Researcher: The target is a bacteriophage protein, with this sequence: MSDRVIECASRAGRDFSEFMKGEKGMMEALASVDEFGEQLRLNGCVNHHFVSYMMRNSIMQAFMDMAKAERKEERRRKRAEAKAKAKAKAKVK

The starting design is an 89-residue minibinder: MSKEELVEEFRKELEKEAKKKVREIYKAFGLDDEKEIEKVIDVIVEIYTKIFKKLVEKGKVKSKDFIKPIIKIALALALGAIASELAKS

Backbone model:
């Protein structure tokens, strides 16, 4: 039991690595979650719809939050550039 | 934040969430094997923190704002795989 579960968690780690390298996106992550939900259905888990919904929602929220973090980082970079430009201009005067 | 501080914050938050979520999954299947639960948590934390550390080293994690969403992706994938395997039993 435990060896099978541990190996599954390890295999999911390889998938996670591919997503973080940018080799797979949100649609591929949702497909992986849907495959897990199908396994739950085939094995008679009565709550498979709810579990699938929760996993999909978590993935979508995560990608939205990463997009927000990227936008926040871009704004911070542009403000730093503007501040540096203004400082350089004031120093010349 | 330093690279080391980002990695350590990720590890701590991942462990906290994994402890909660792995137990919830096992409880949903009527299982209470505490030794197995702790071993699964330790494996998740070890594997995913190593991967996160590589992302930080490659400059792909730009601020601490990336920590929580990356944990959500990590746990969705790990917990989904675990639940699928437990359901086969």
């Amino acid at each position: 039991m435990s060896d099978r579960v541990i190996e599954c968690a390890s295999r999911a780690g390889r998938d996670f690595s591919e997503f973080m390298k940018g080799e797979k996106g949100m649609m591929e992550a949702l497909a992986s979650v849907d495959e897990f939900g199908e396994q739950l259905r085939l094995n008679g888990c009565v709550n498979h719809h709810f579990v699938s919904y929760m996993m999909r929602n978590s993935i979508m929220q995560a990608f939205m939050d990463m997009a927000k973090a990227e936008r926040k980082e871009e704004r911070r970079r542009k403000r730093a550039e503007a501040k540096a430009k203004a400082k350089a201009k004031a120093k010349v005067k | 934040m330093s690279k080391e501080e980002l990695v350590e914050e990720f590890r701590k938050e991942l462990e906290k969430e994994a402890k909660k979520k792995v137990r919830e999954i096992y409880k949903a299947f009527g299982l209470d094997d505490e030794k197995e639960i702790e071993k699964v948590i330790d494996v998740i934390v070890e594997i995913y923190t190593k991967i996160f550390k590589k992302l930080v080293e490659k400059g792909k994690v730009k601020s601490k704002d990336f920590i929580k969403p990356i944990i959500k992706i990590a746990l969705a994938l790990a917990l989904g795989a675990i639940a699928s395997e437990l359901a086969k039993s």

How does it sit?

Modeller: It binds mainly through helices 2 and 3 in the model. Helix 2 follows the target from S2 to M20. Helix 3 lies across target F16, M20 and the stretch from I59 to E70, then reaches back to target R4 and V5. These structures are computed, as are all the binding outcomes; nothing here is measured.

Researcher: The first variant is L55W/P69L. Binder L55 touches target M20, and P69 rests against target A62, D65 and M66. What happens?

Modeller: Predicted affinity falls sharply, and the model cannot place the binder reliably. Both replacements add bulk at existing contacts, so crowding is plausible, though either could be responsible. The starting design remains the running best.

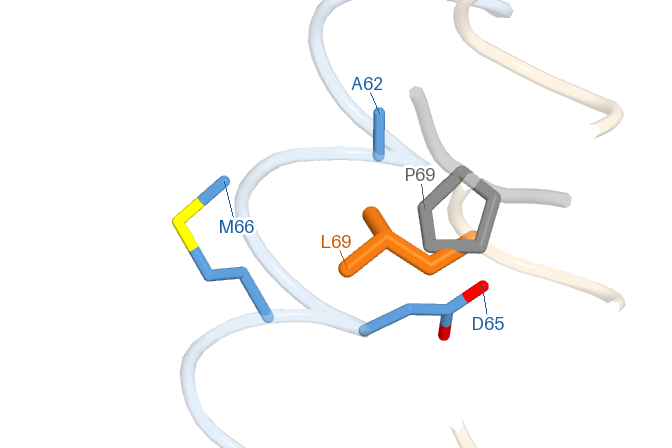
P69L near target A62, D65 and M66, with the old side chain gray, the new one orange and target residues blue. The close-ups each come from a single predicted structure, whose polar contacts are dashed; the text follows the consensus of the predictions, so the two can differ.

Researcher: What about Y26H in helix 1? The tyrosine only grazes target V5.

Modeller: It ranks lower, with no trustworthy docking, and is dropped. So faint a contact hardly explains that. The tyrosine may help hold the binder's own helices together.

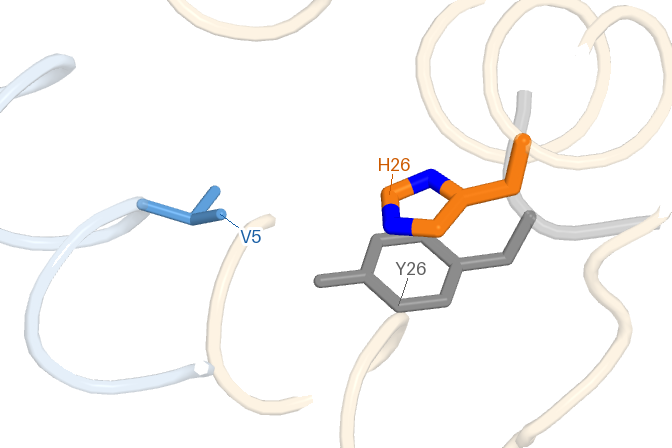
Y26H beside target V5.

Researcher: And L55V alone, shortening the leucine that meets target M20?

Modeller: Predicted affinity rises greatly, making this the running best. Valine still reaches M20. Binder F10 and F29 pick up target F16 and Q39, while I73 and L77 lose target M66 and F19. A shorter hydrophobic side chain may let the helices settle more comfortably.

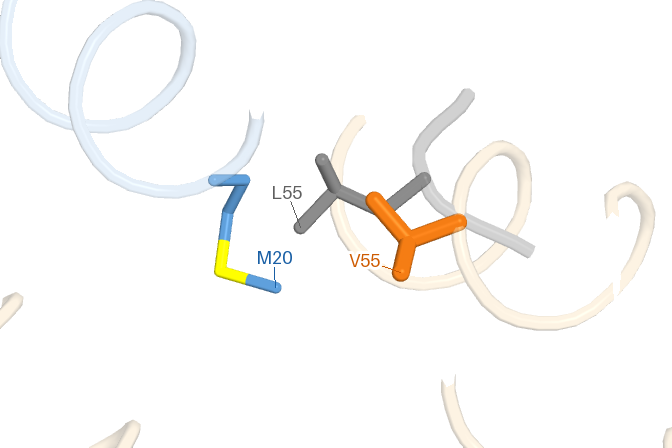
L55V beside target M20.

Researcher: Next is Y48F/L86V. Binder Y48 lies over target A12, G13 and F16, and L86 brushes target V5.

Modeller: The pair underperforms in silico and is set aside. Phenylalanine keeps those neighbours, and valine just skims target R4. These contacts reveal neither the cause nor which replacement matters.

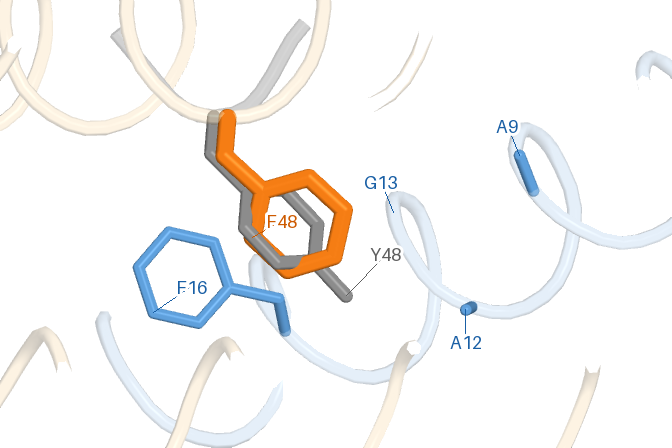
Y48F with target A9, A12, G13 and F16.

Researcher: How does Y48L/E85K fare? It replaces that same tyrosine and a glutamate touching target C8.

Modeller: The ranking is essentially unchanged, so the running best stays. Of the tyrosine's partners, leucine retains only F16. Lysine touches target R4, E7 and C8 and forms a salt bridge with E7, which might offset the lost coverage.

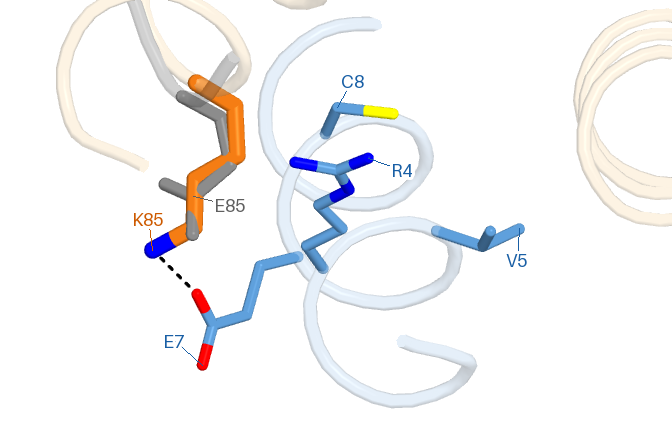
E85K with target R4, V5, E7 and C8.

Researcher: Consider F66H/A74W. Binder F66 contacts target A69, E70 and E73, while A74 faces target F16.

Modeller: The modelled interaction gets much weaker, and neither is kept. Histidine touches target M66 and A69 and hydrogen-bonds to E70. Tryptophan meets target S17 and M20, and the whole binder shifts. A large ring may not fit the alanine's space, but the histidine could contribute too.

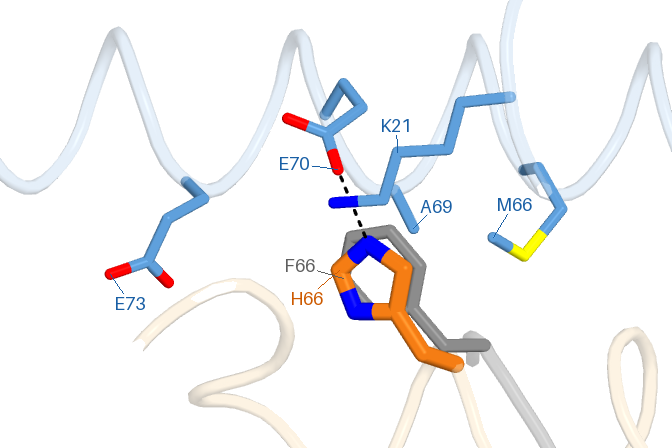
F66H with target K21, M66, A69, E70 and E73.

Researcher: What of F29Q/L79W? Binder F29 leans on target Q39 and N43, and L79 lightly touches target F36 and M55.

Modeller: This is a poorer predicted binder, so it is left behind. Tryptophan reaches target V51 and M55, but glutamine finds no consistent partner, and binder I25 loses target F36. The new contacts perhaps fail to repay helix 1's lost grip.

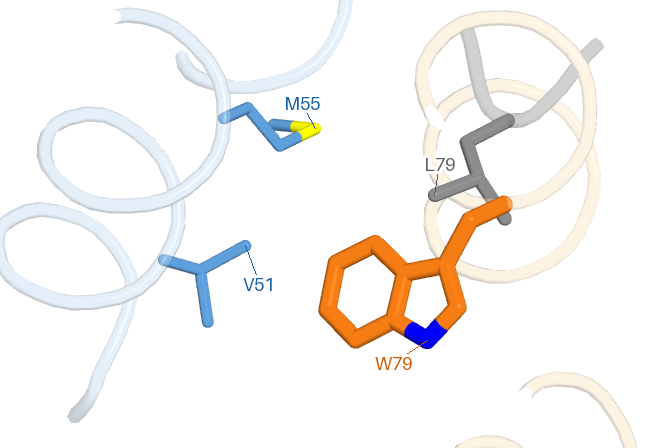
L79W with target V51 and M55.

Researcher: Now V43T/A78F/E85D. Binder V43 touches target I6, A78 grazes target A12, and E85 meets target C8.

Modeller: Predicted affinity holds about level, and the running best stands. Threonine contacts target A9 and phenylalanine rests on A12, while the shorter aspartate only brushes target R4, C8 and R11. Gains and losses may cancel.

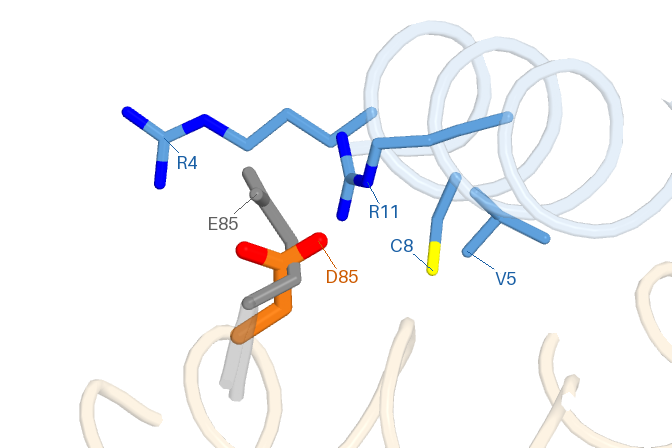
E85D with target R4, V5, C8 and R11.

Researcher: Then there is I51K/A78V/A81Y. Binder I51 covers target G13, F16 and S17. A78 just reaches target A12, and A81 skims target C8, A12 and S32.

Modeller: It ranks higher and becomes the running best. Lysine keeps G13 and F16 while hydrogen-bonding to S17. Valine sits against target A9 and A12. Tyrosine spreads over target C8, R11, A12 and F36, with a hydrogen bond to D15. Filling loose space and adding polar partners probably helps, though the credit cannot be divided.

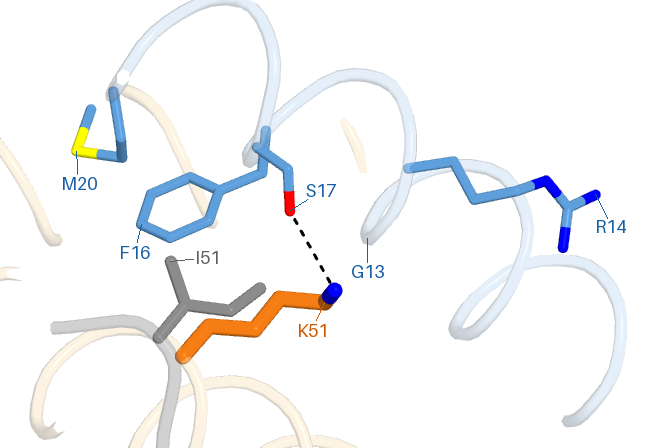
I51K with target G13, R14, F16, S17 and M20.

Researcher: What does K72I do? This binder lysine lies against target A62.

Modeller: Predicted affinity drops steeply, so lysine stays. Isoleucine keeps A62 and adds target S58, and the contacts alone don't explain the fall. A flexible, charged side chain may suit this spot, near target Q61 and D65, better than a branched hydrophobic one.

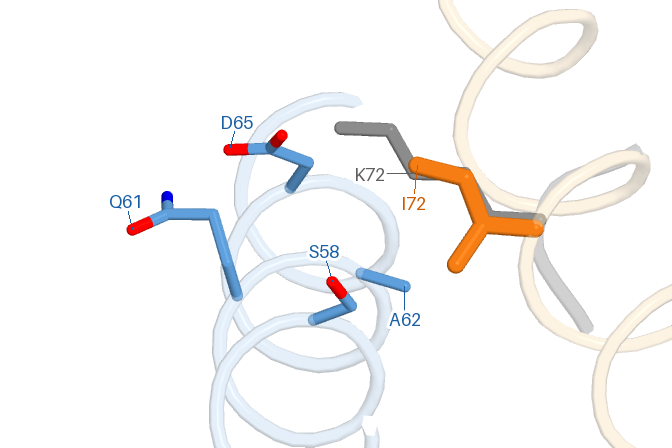
K72I with target S58, Q61, A62 and D65.

Researcher: Take I47L/Y48F. Binder I47 touches target A9. Y48 covers target A12, G13 and F16, and here hydrogen-bonds to the backbone of A9, A12 and G13.

Modeller: It outperforms the running best in silico and takes its place. Leucine keeps A9, and the ring keeps its coverage without the hydrogen bonds. Binder I73 trades target A62 for M66, and L77 gains target A12. The fit may be snugger, but Y48F also appeared in a lower-ranking pair, so its effect could depend on its surroundings.

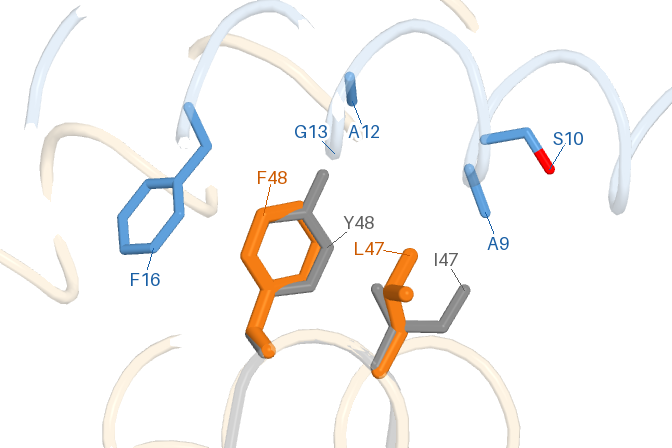
Y48F and I47L with target A9, S10, A12, G13 and F16.

Researcher: How about E36R/K60R? Binder E36 touches target M1 and hydrogen-bonds to S2, while K60, in a loop, grazes target M20 and K21.

Modeller: The modelled interaction is about as strong as before, and neither is adopted. R36 touches target S2, and R60 hydrogen-bonds to the backbone of target M20 and K21. Binder S89 loses its bond to target R4. These look like even trades at the rim.

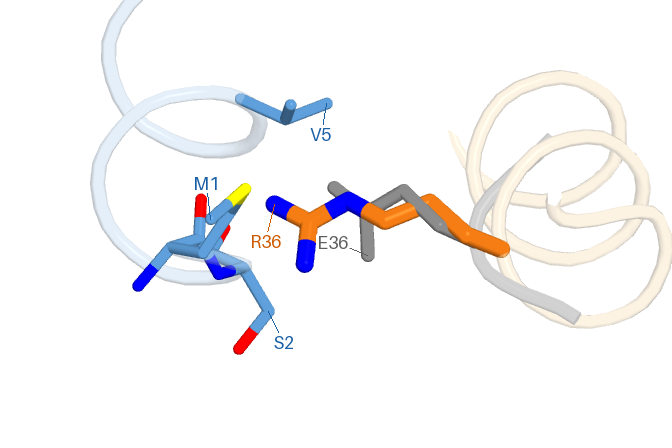
E36R with target M1, S2 and V5.

Researcher: Next comes Y26I/F48W/V55A. Binder Y26 brushes target V5, F48 covers target A12, G13 and F16, and V55 meets target M20.

Modeller: It ranks far lower and is discarded. Isoleucine has no lasting target contact. Tryptophan and alanine keep their predecessors' partners, but binder L77 loses target A12 and F16. The larger ring may displace helix 3, although any of the three could be at fault.

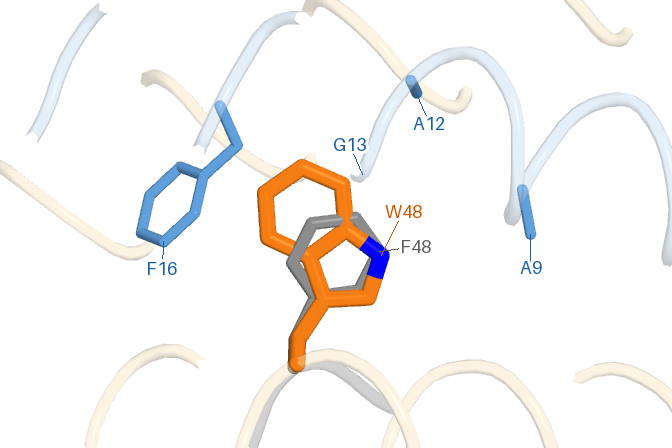
F48W with target A9, A12, G13 and F16.

Researcher: And D65Y/I73F? Binder D65 forms a salt bridge with target K72, and I73 nestles against target F63 and M66.

Modeller: That is a much poorer predicted binder, with no dependable placement, so both original residues stay. Tyrosine cannot make the salt bridge, and phenylalanine may overfill the hydrophobic site. The two effects cannot be separated.

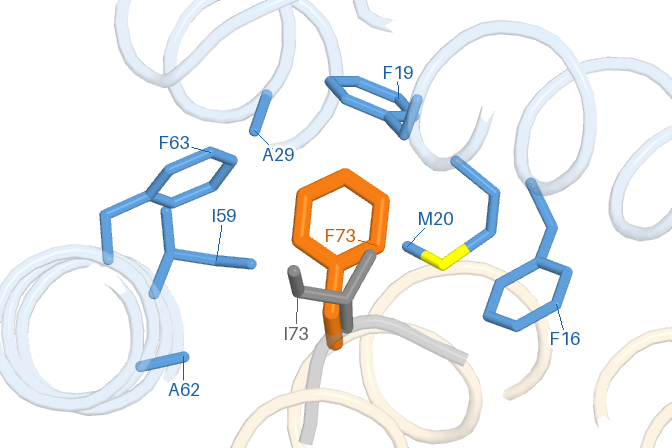
I73F laid onto the earlier design's pose, with target F16, F19, M20, A29, I59, A62 and F63.

Researcher: What about L77Q/V78A/Y81F? Binder L77 contacts target A12, D15, F16 and F19, and V78 contacts target A9 and A12. Y81 spans target C8, R11, A12, D15 and F36, hydrogen-bonding to D15.

Modeller: Predicted affinity falls a long way, and none is carried forward. Glutamine and alanine make only glancing contacts, while phenylalanine keeps the neighbours without the hydrogen bond. Looser hydrophobic packing and the missing hydroxyl are both plausible causes.

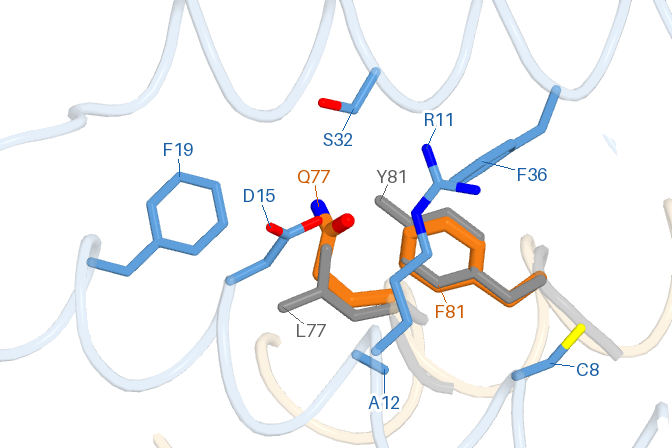
Y81F and L77Q with target C8, R11, A12, D15, F19, S32 and F36.

Researcher: And Y81F by itself, removing just the hydroxyl that bonds to target D15?

Modeller: It underperforms badly in silico, so tyrosine is retained. The ring still touches target C8, R11, A12 and F36, but D15 is lost. Binder I73 and S89 also let go of target M66 and R4. This isolates the hydroxyl, which probably anchors helix 3 through D15.

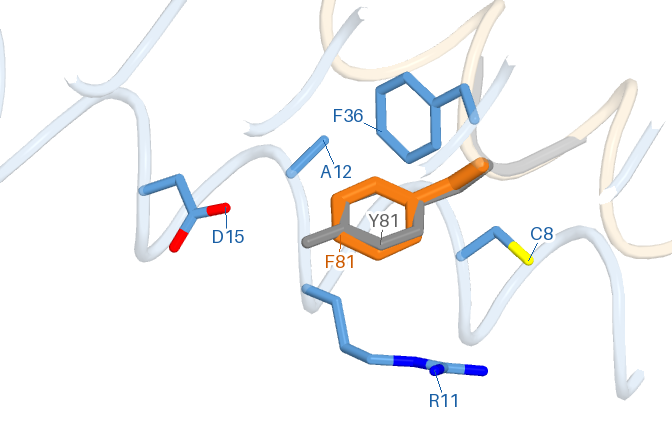
Y81F with target C8, R11, A12, D15 and F36.

Researcher: How does L77M compare? The leucine sits among target A12, D15, F16 and F19.

Modeller: It ranks about the same, and leucine stays. Methionine keeps A12 and F19 and exchanges the others for target A29 and S32. The site seems to accept another hydrophobic side chain of similar size.

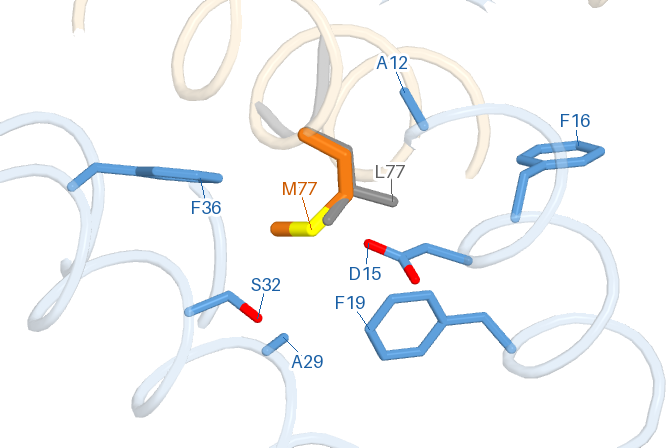
L77M with target A12, D15, F16, F19, A29, S32 and F36.

Researcher: What happens with L47W, where the leucine touches target A9?

Modeller: The modelled interaction weakens markedly, and it is not kept. Tryptophan touches target A9 and S10, but binder K51 loses its hydrogen bond to target S17, and I73 and A87 lose target M66 and N43. The bulky ring probably props the surfaces apart.

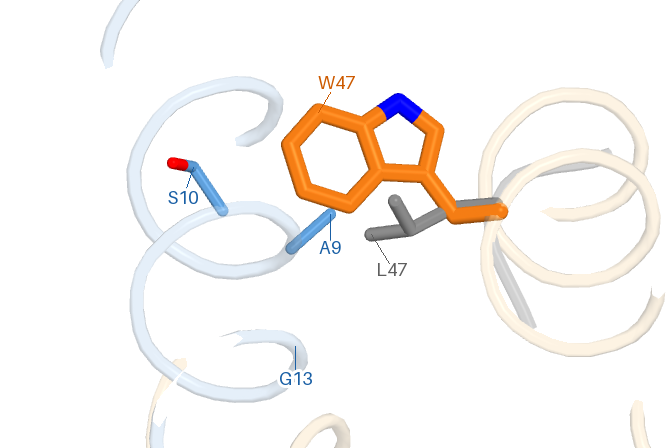
L47W with target A9, S10 and G13.

Researcher: Which design comes out best overall?

Modeller: The one carrying I47L/Y48F/I51K/L55V/A78V/A81Y. It ranks far above the start, and its interface is predicted with confidence.

Its sequence is: MSKEELVEEFRKELEKEAKKKVREIYKAFGLDDEKEIEKVIDVIVELFTKKFKKVVEKGKVKSKDFIKPIIKIALALVLGYIASELAKS

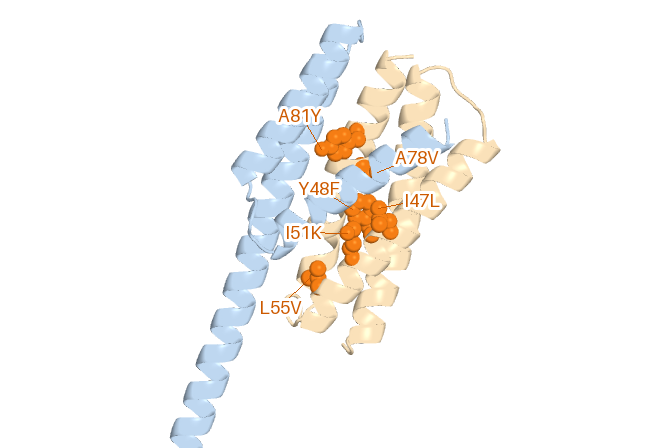
The final complex, with the target pale blue, the binder pale orange and side chains that differ from the start as orange spheres.

Researcher: So what does this target want from a binder?

Modeller: The predictions favor closely fitted hydrophobic side chains along the target stretch from A9 to M20, with polar partners alongside. On binder helix 2, that means leucine at 47, phenylalanine at 48 and valine at 55, with K51 reaching target S17. On helix 3, I70, I73 and A74 cover the patch formed by target F16, M20, F63 and M66. Position 77 takes leucine or methionine, and V78 fills space by target A9 and A12.

Single replacements give the clearest evidence, favoring valine over leucine at binder 55, lysine at 72, and tyrosine at 26 and 81, the latter bonding to target D15. The salt bridge from binder D65 to target K72 is present at both start and finish, though never tested alone. Binder positions 36, 60 and 85 appear more tolerant.

The predictions argue against tryptophan at binder 47, isoleucine at 72 and removing the hydroxyl at 81. Extra bulk at 48, 55, 69, 73 or 74 also looks risky, though that evidence comes only from combined replacements.